Student: The target is a YlxR domain-containing protein from Clostridia. Its sequence is MSQKKSSDNFKKPMRRCIGCMESKPKDELVRIAYYEGDLTVDASGRAKGRGVYLCRNAECMELAQKKNALQRNFKTNFDKETINRIFEELRHVE

The starting design, an 89-residue minibinder, is SEIEEKFKNLTPEEREAAIRVAKIVLELLKKGKSKKEILDETWDDLHDVFEEVVARKENYEKQLKKFEENEDIALELLNVMIKIAKKLQ

Computed backbone of the complex, before any changes:
């Protein structure tokens, strides 16, 4: 074995939680995707569009909803019904 | 550019990551998608390439935050992917 750069230096993809604003491994977070006007709670990570990420706890979900984190990150005014649906879905992901 | 320089001497894993995203970009270009549409559809792929190829170990978190908050870095990276995509044809 000459150089083990990839195995020794492999980095887990990191994303910042939009609730607490701390960076964590992407696989510890829940992805919310925005594509062509649609918000999706993305369990598989395969939904199209830009993703934002959130810790899997009620505190971060409440924080993100309260500060309009989705609207701020996607620079879009989502209606109240859409936001409520997304956060209800998030709370069921666990 | 400084970002473009990072793509000159890639490890096998970095090359695989770059080519994968460049192929996605190529398909979207062939479908007639605008650069804005491609940026939106490939945002997470560009983020992953940024982490794999561009981001340095030093100030890693600051670089990721800058990418996430700043569309210009993603656009520059997309331009590199387009160059690679054209070479793949």
């Amino acid at each position: 074995m000459s150089q083990k750069k990839s195995s020794d230096n492999f980095k887990k993809p990191m994303r910042r939680c939009i609730g607490c604003m701390e960076s964590k491994p992407k696989d510890e977070l829940v992805r919310i995707a925005y594509y062509e006007g649609d918000l999706t709670v993305d369990a598989s990570g395969r939904a199209k569009g830009r993703g934002v990420y959130l810790c899997r706890n009620a505190e971060c979900m409440e924080l993100a909803q309260k500060k309009n984190a989705l609207q701020r990150n996607f620079k879009t005014n989502f209606d109240k019904e859409t936001i409520n649906r997304i956060f209800e879905e998030l709370r069921h992901v666990e | 550019s400084e970002i473009e320089e990072k793509f000159k001497n890639l490890t096998p894993e970095e090359r695989e990551a770059a080519i994968r995203v460049a192929k996605i970009v190529l398909e979207l270009l062939k479908k007639g998608k605008s650069k804005k549409e491609i940026l939106d559809e490939t945002w997470d792929d560009l983020h992953d390439v940024f982490e794999e190829v561009v981001a340095r170990k030093e100030n890693y978190e600051k670089q990721l935050k800058k990418f996430e908050e700043n569309e210009d870095i993603a656009l520059e990276l997309l331009n590199v992917m387009i160059k690679i995509a054209k070479k793949l044809q």

What site does it occupy?

Tutor: A patch of strands and loops rich in positive charge, including the target's Arg15, Arg16, Arg31 and Arg50. The binder faces it with its third, fourth and fifth helices. Every structure and effect described here is computed, not measured. Each candidate is built on, and compared with, the best design so far, the incumbent.

Student: If the binder changes lysine 36 to glutamine and histidine 47 to tyrosine, does it lose grip?

Tutor: No, its predicted grip is about the same, so the incumbent stays. In helix 3, Gln36 removes a positive charge near the target's Arg50, while Tyr47 rests against target Arg15 without histidine's hydrogen bond. The binder shifts and its Glu51 loses its contacts, so gains and losses may cancel.

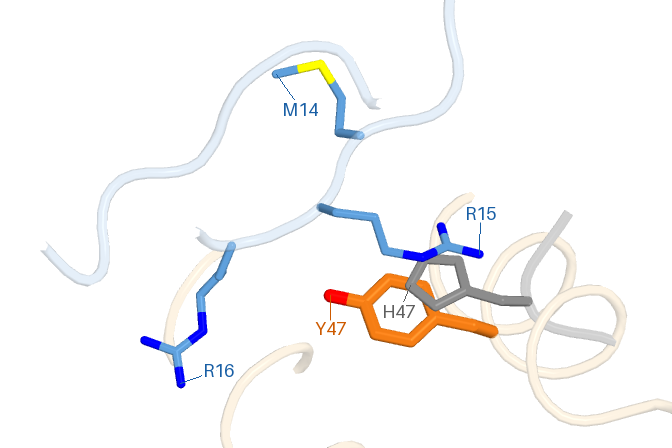
Histidine 47 (gray) to tyrosine (orange), with the target's Met14, Arg15 and Arg16 in blue. The close-ups each come from a single predicted structure, whose polar contacts are dashed; the text goes by what most predictions agree on, which may be fewer bonds.

Student: Assume histidine 47 to arginine and glutamate 61 to serine. Is binding predicted to drop?

Tutor: Yes, it is. Arg47 still lies against target Arg15, but a hydrogen bond gives way to like charges, which plausibly repel. Ser61 also loses a faint contact with target Ser23.

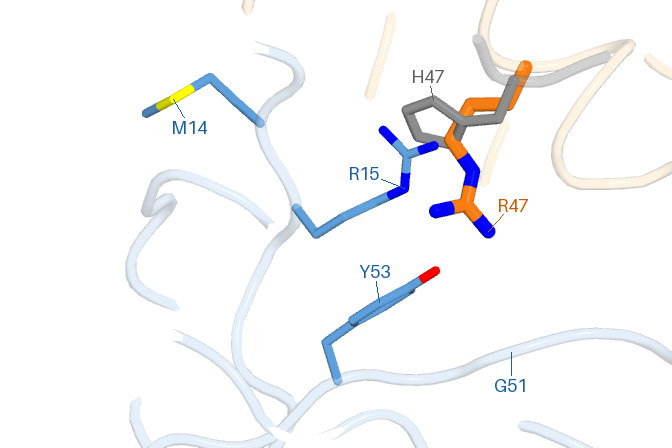
Histidine 47 to arginine, near target Arg15 and Tyr53.

Student: Does tryptophan 43 to aspartate, with aspartate 48 to glutamate, make a stronger binder?

Tutor: No, it is predicted to be far weaker, with no reliable placement on the target. In the incumbent, Trp43 lies against target Arg50, and Asp48 forms salt bridges with target Arg15 and Lys26. Either removing the ring or lengthening the acid could be responsible.

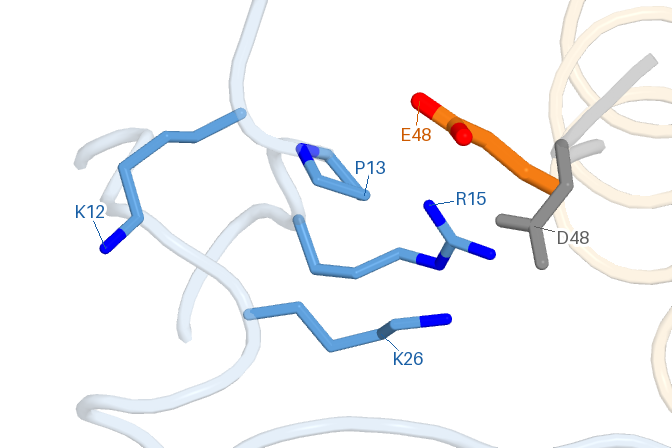
Aspartate 48 to glutamate, overlaid on the earlier pose, with target Arg15 and Lys26.

Student: Does glutamate 68 to asparagine favor or disfavor binding?

Tutor: It disfavors predicted binding. Glu68, in the binder's helix 4, forms a salt bridge with target Arg16, which the shorter, neutral asparagine hardly reaches. As a lone change, it suggests that this pairing matters.

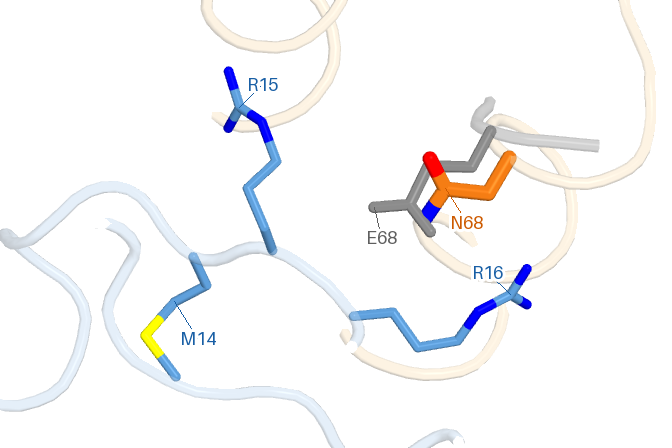
Glutamate 68 to asparagine, with target Met14, Arg15 and Arg16.

Student: Gain, loss or no change from aspartate 44 to glutamine and tyrosine 60 to phenylalanine?

Tutor: A large predicted loss, leaving the binder's position uncertain. Its Asp44 pairs with target Arg31 and hydrogen-bonds to target Tyr53, whereas Tyr60 only grazes target Met14. That makes losing the acid the likelier cause, though unproven.

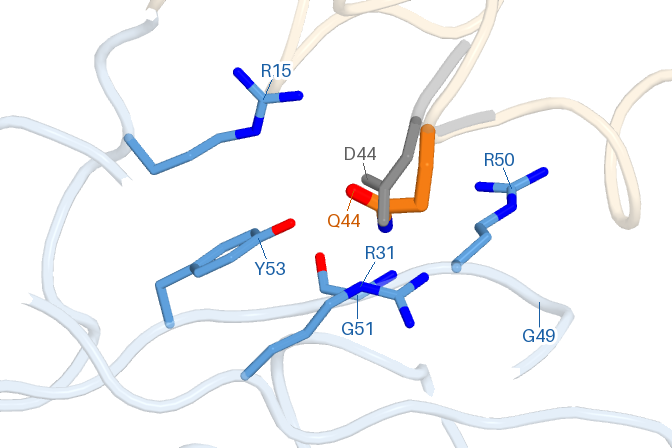
Aspartate 44 to glutamine, overlaid on the earlier pose, with target Arg31 and Tyr53.

Student: Would glutamate 51 to lysine, with glutamate 61 to aspartate, loosen the grip?

Tutor: Yes, the modelled grip loosens greatly, and no dependable arrangement emerges. Binder Glu51 touches the target's Pro13, hydrogen-bonds to its Met14 backbone and pairs with its Arg15. Lysine might repel that arginine, although the shorter Asp61 could contribute.

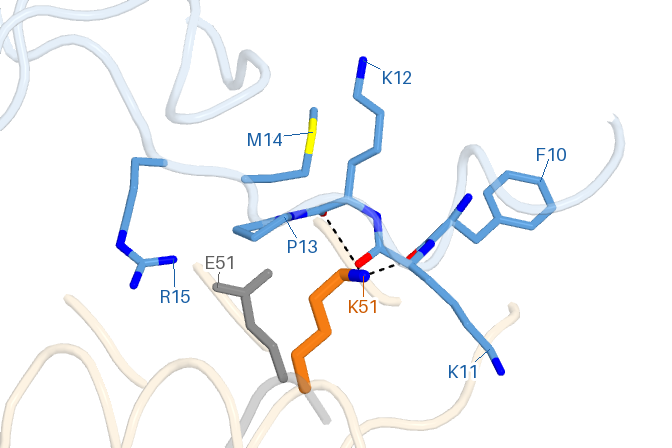
Glutamate 51 to lysine, with target Pro13, Met14 and Arg15.

Student: Suppose we change glutamate 51 to glutamine. Is binding expected to drop?

Tutor: No, it is expected to rise, and this candidate becomes the incumbent. Gln51 gives up the salt bridge to target Arg15 but keeps the hydrogen bond to the target's Met14 backbone, and its packing moves from target Pro13 to Met14. A neutral amide, able to donate and accept hydrogen bonds, may suit this stretch of backbone better.

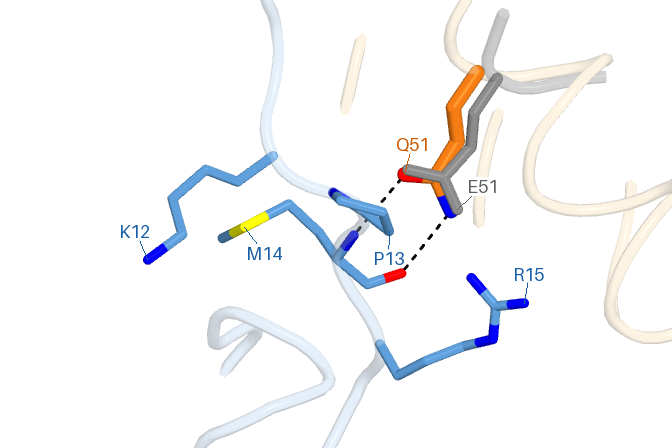
Glutamate 51 to glutamine, with target Pro13, Met14 and Arg15.

Student: Is a candidate with glutamate 13 to serine and histidine 47 to tryptophan stronger than the incumbent?

Tutor: No, it is computed to be far weaker. Binder Ser13 gains only a glancing contact with target Lys11. Trp47 meets target Arg15 without the hydrogen bond, but so does the tolerated tyrosine, so tryptophan's bulk is a more plausible suspect.

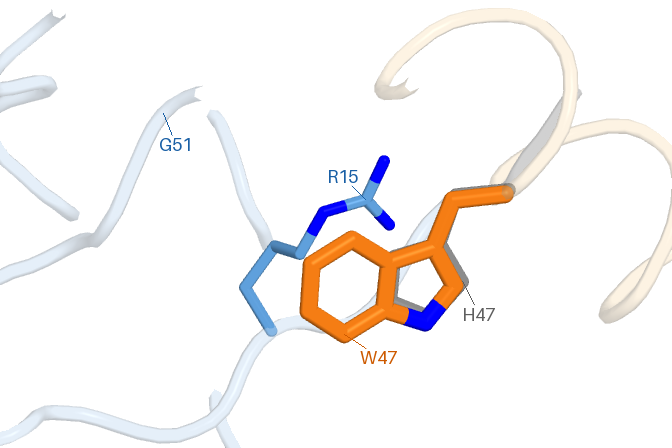
Histidine 47 to tryptophan, with target Arg15 and Gly51.

Student: How do lysine 33 to glycine and glutamine 51 to glutamate affect binding?

Tutor: They are predicted to disfavor it. Gly33, in a binder loop, removes a like charge near target Lys48, and the binder shifts. Glu51 regains its salt bridge to target Arg15 but stops packing against target Met14. The result agrees with the earlier preference for glutamine.

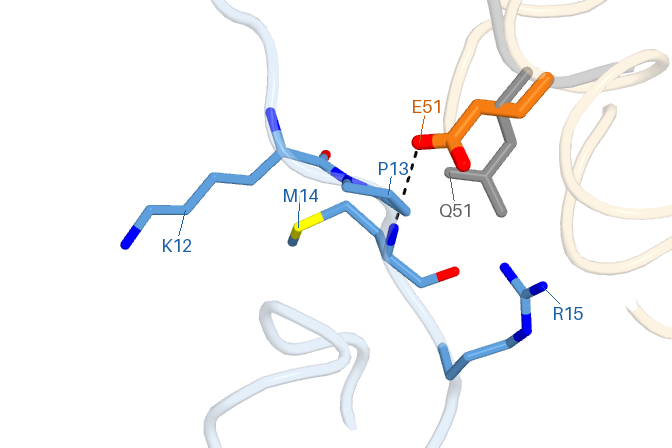
Glutamine 51 to glutamate, with target Met14 and Arg15.

Student: Tryptophan 43 to aspartate and tyrosine 60 to serine: gain, loss or neither?

Tutor: A large computed loss, with no trustworthy placement. The incumbent's Trp43 leans on target Arg50 and its Tyr60 on target Lys11, and both rings disappear. Both candidates with Asp43 fare badly, which implicates that change without isolating it.

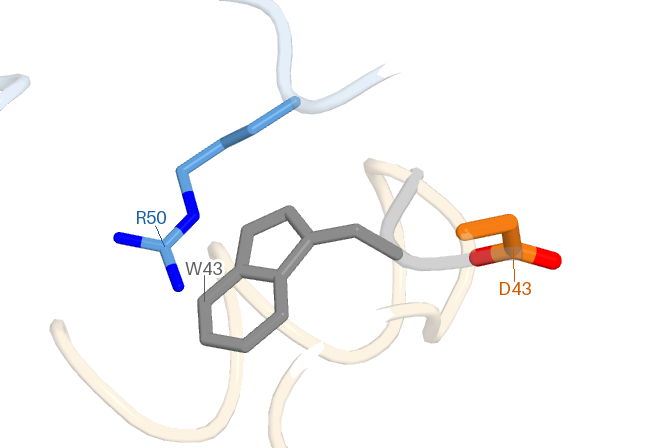
Tryptophan 43 to aspartate, with target Arg50.

Student: Would the binder lose grip with glutamate 71 to lysine?

Tutor: No, its predicted grip stays about level, and the change is not kept. In a shifted pose, binder residues 71 and 40 both lose salt bridges to target Arg50. Possibly in compensation, Asp40 gains contacts with the target's Tyr35 and Gly49 backbone, and Asp44 pairs with target Arg15.

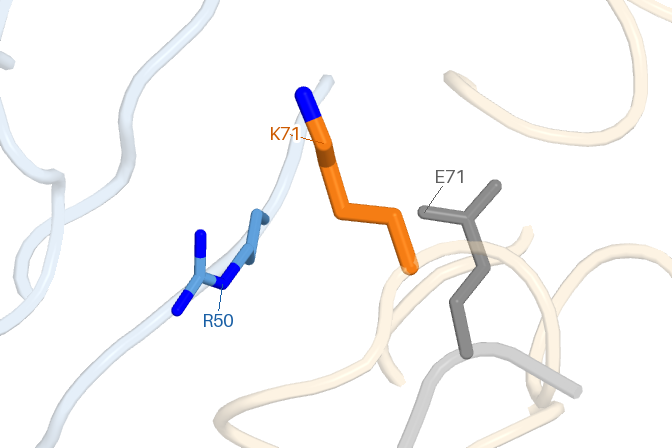
Glutamate 71 to lysine, with target Arg50.

Student: Assume glutamate 41 to asparagine and glutamine 51 to arginine. Does predicted binding fall?

Tutor: Yes, sharply. Glu41 packs against target Lys48, which Asn41 only brushes. Arg51 still touches target Met14 but loses the backbone hydrogen bond and brings positive charge to a positive site. The binder also shifts, breaking Glu61's hydrogen bond to target Ser23. Either change could be at fault.

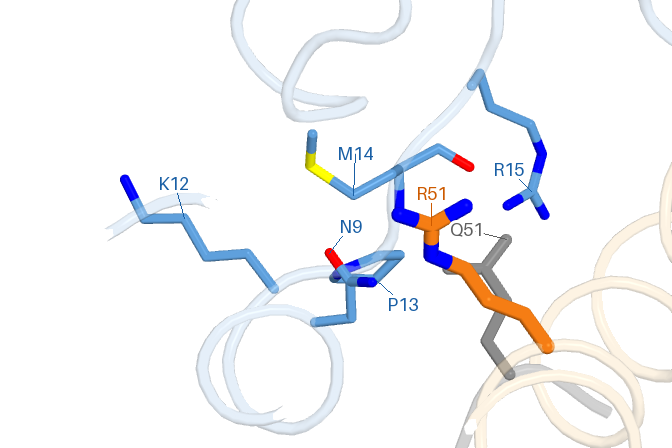
Glutamine 51 to arginine, with target Lys12, Met14 and Arg15.

Student: Do tyrosine 60 to proline and lysine 66 to glutamate give a stronger binder?

Tutor: Yes, it is predicted to be stronger, and both changes enter the incumbent. Tyr60 lies against target Lys11, whereas Pro60 meets target Phe10. The binder shifts, and its Gln51 gains packing with Phe10 and hydrogen bonds to the target backbone at Phe10 and Lys12. Compact proline may let that loop settle closer. Glu66, like the lysine, makes no lasting contact, but its negative charge could help from a distance.

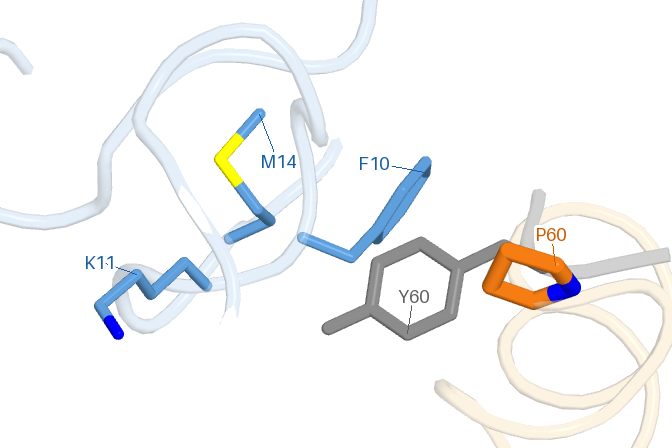
Tyrosine 60 to proline, with target Phe10, Lys11 and Met14.

Student: Is leucine 64 to methionine favorable or unfavorable?

Tutor: Strongly unfavorable for modelled binding. Leu64 sits against target Phe10, while Met64 merely skims target Met14. The binder's Gln51 and Glu61 lose their packing with Phe10 too, suggesting that branched leucine holds the ring in place better than flexible methionine.

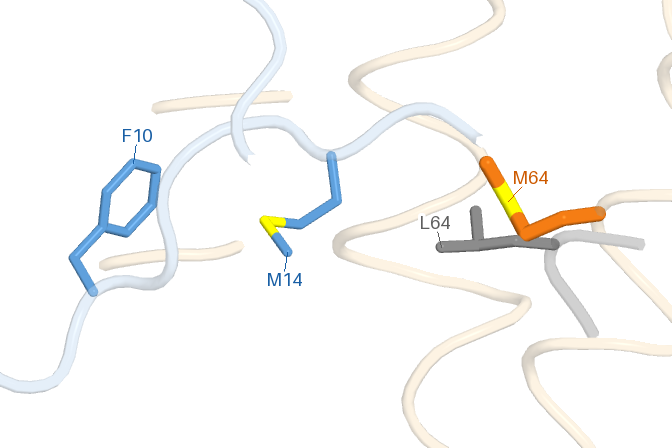
Leucine 64 to methionine, with target Phe10 and Met14.

Student: Gain, loss or no change from proline 60 to tryptophan and glutamate 71 to tyrosine?

Tutor: A predicted loss. Trp60 contacts the target's Met14 and Ser23 instead of its Phe10, and in the shifted pose binder Arg56 also leaves Phe10. Binder residues 71 and 40 lose their salt bridges to target Arg50, but the Lys71 candidate tolerates that, so suspicion leans toward position 60.

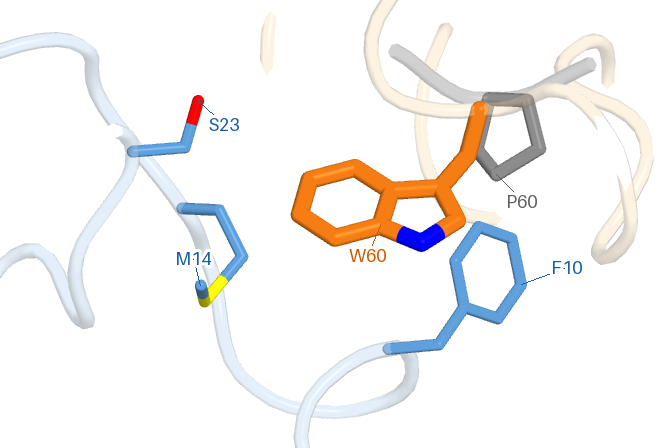
Proline 60 to tryptophan, with target Phe10, Met14 and Ser23.

Student: With aspartate 44 to glycine and arginine 56 to alanine, would the grip loosen?

Tutor: Yes, the predicted grip loosens greatly, and the binder cannot be placed with confidence. Its Asp44 engages the target's Arg15, Arg31 and Tyr53, and its Arg56 lies against target Phe10 and Lys11. Both side chains are cut away, and glycine may also destabilize helix 3.

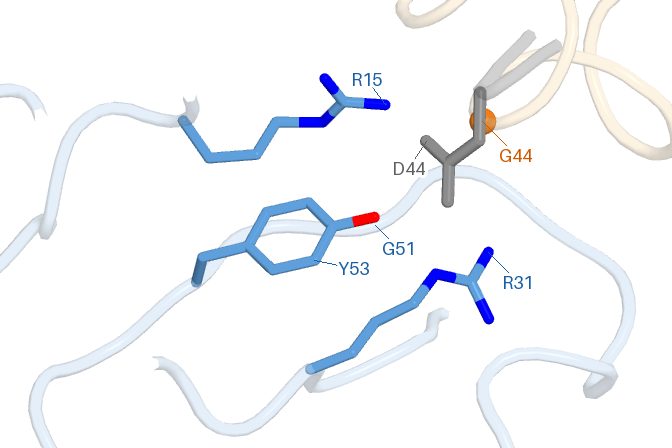
Aspartate 44 to glycine, with target Arg15, Arg31 and Tyr53.

Student: Which design is best overall?

Tutor: The one carrying glutamate 51 to glutamine, tyrosine 60 to proline and lysine 66 to glutamate. It has a confidently modelled interface and is predicted to bind far better than the start. Its sequence is SEIEEKFKNLTPEEREAAIRVAKIVLELLKKGKSKKEILDETWDDLHDVFQEVVARKENPEKQLKEFEENEDIALELLNVMIKIAKKLQ

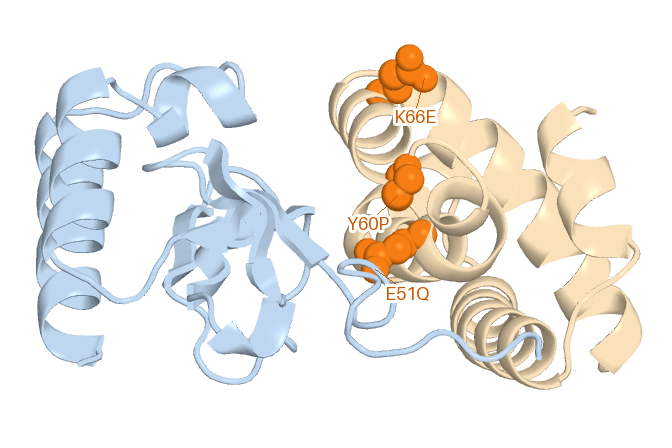
The final complex, target pale blue and binder pale orange, with changed side chains as orange spheres.

Student: What does this target want from a binder?

Tutor: The predictions favor acids facing its positive charges: Asp44 for target Arg31, Asp48 for target Arg15 and Lys26, and Glu68 for target Arg16, though only Glu68 is tested alone. They also favor keeping Trp43 against target Arg50 and a modest ring such as His47 against target Arg15. The binder's acid at 71 appears dispensable.

Along the target's stretch from Phe10 to Met14, shape and hydrogen bonding seem to matter more than opposite charge. There the predictions favor neutral Gln51 for the backbone, with the binder's Arg56, Pro60 and Leu64 gathered around Phe10. They argue against methionine at binder position 64 and, less certainly because those changes come in pairs, against positive charge at 47 or 51, tryptophan at 47 or 60, and giving up Trp43 or Asp44.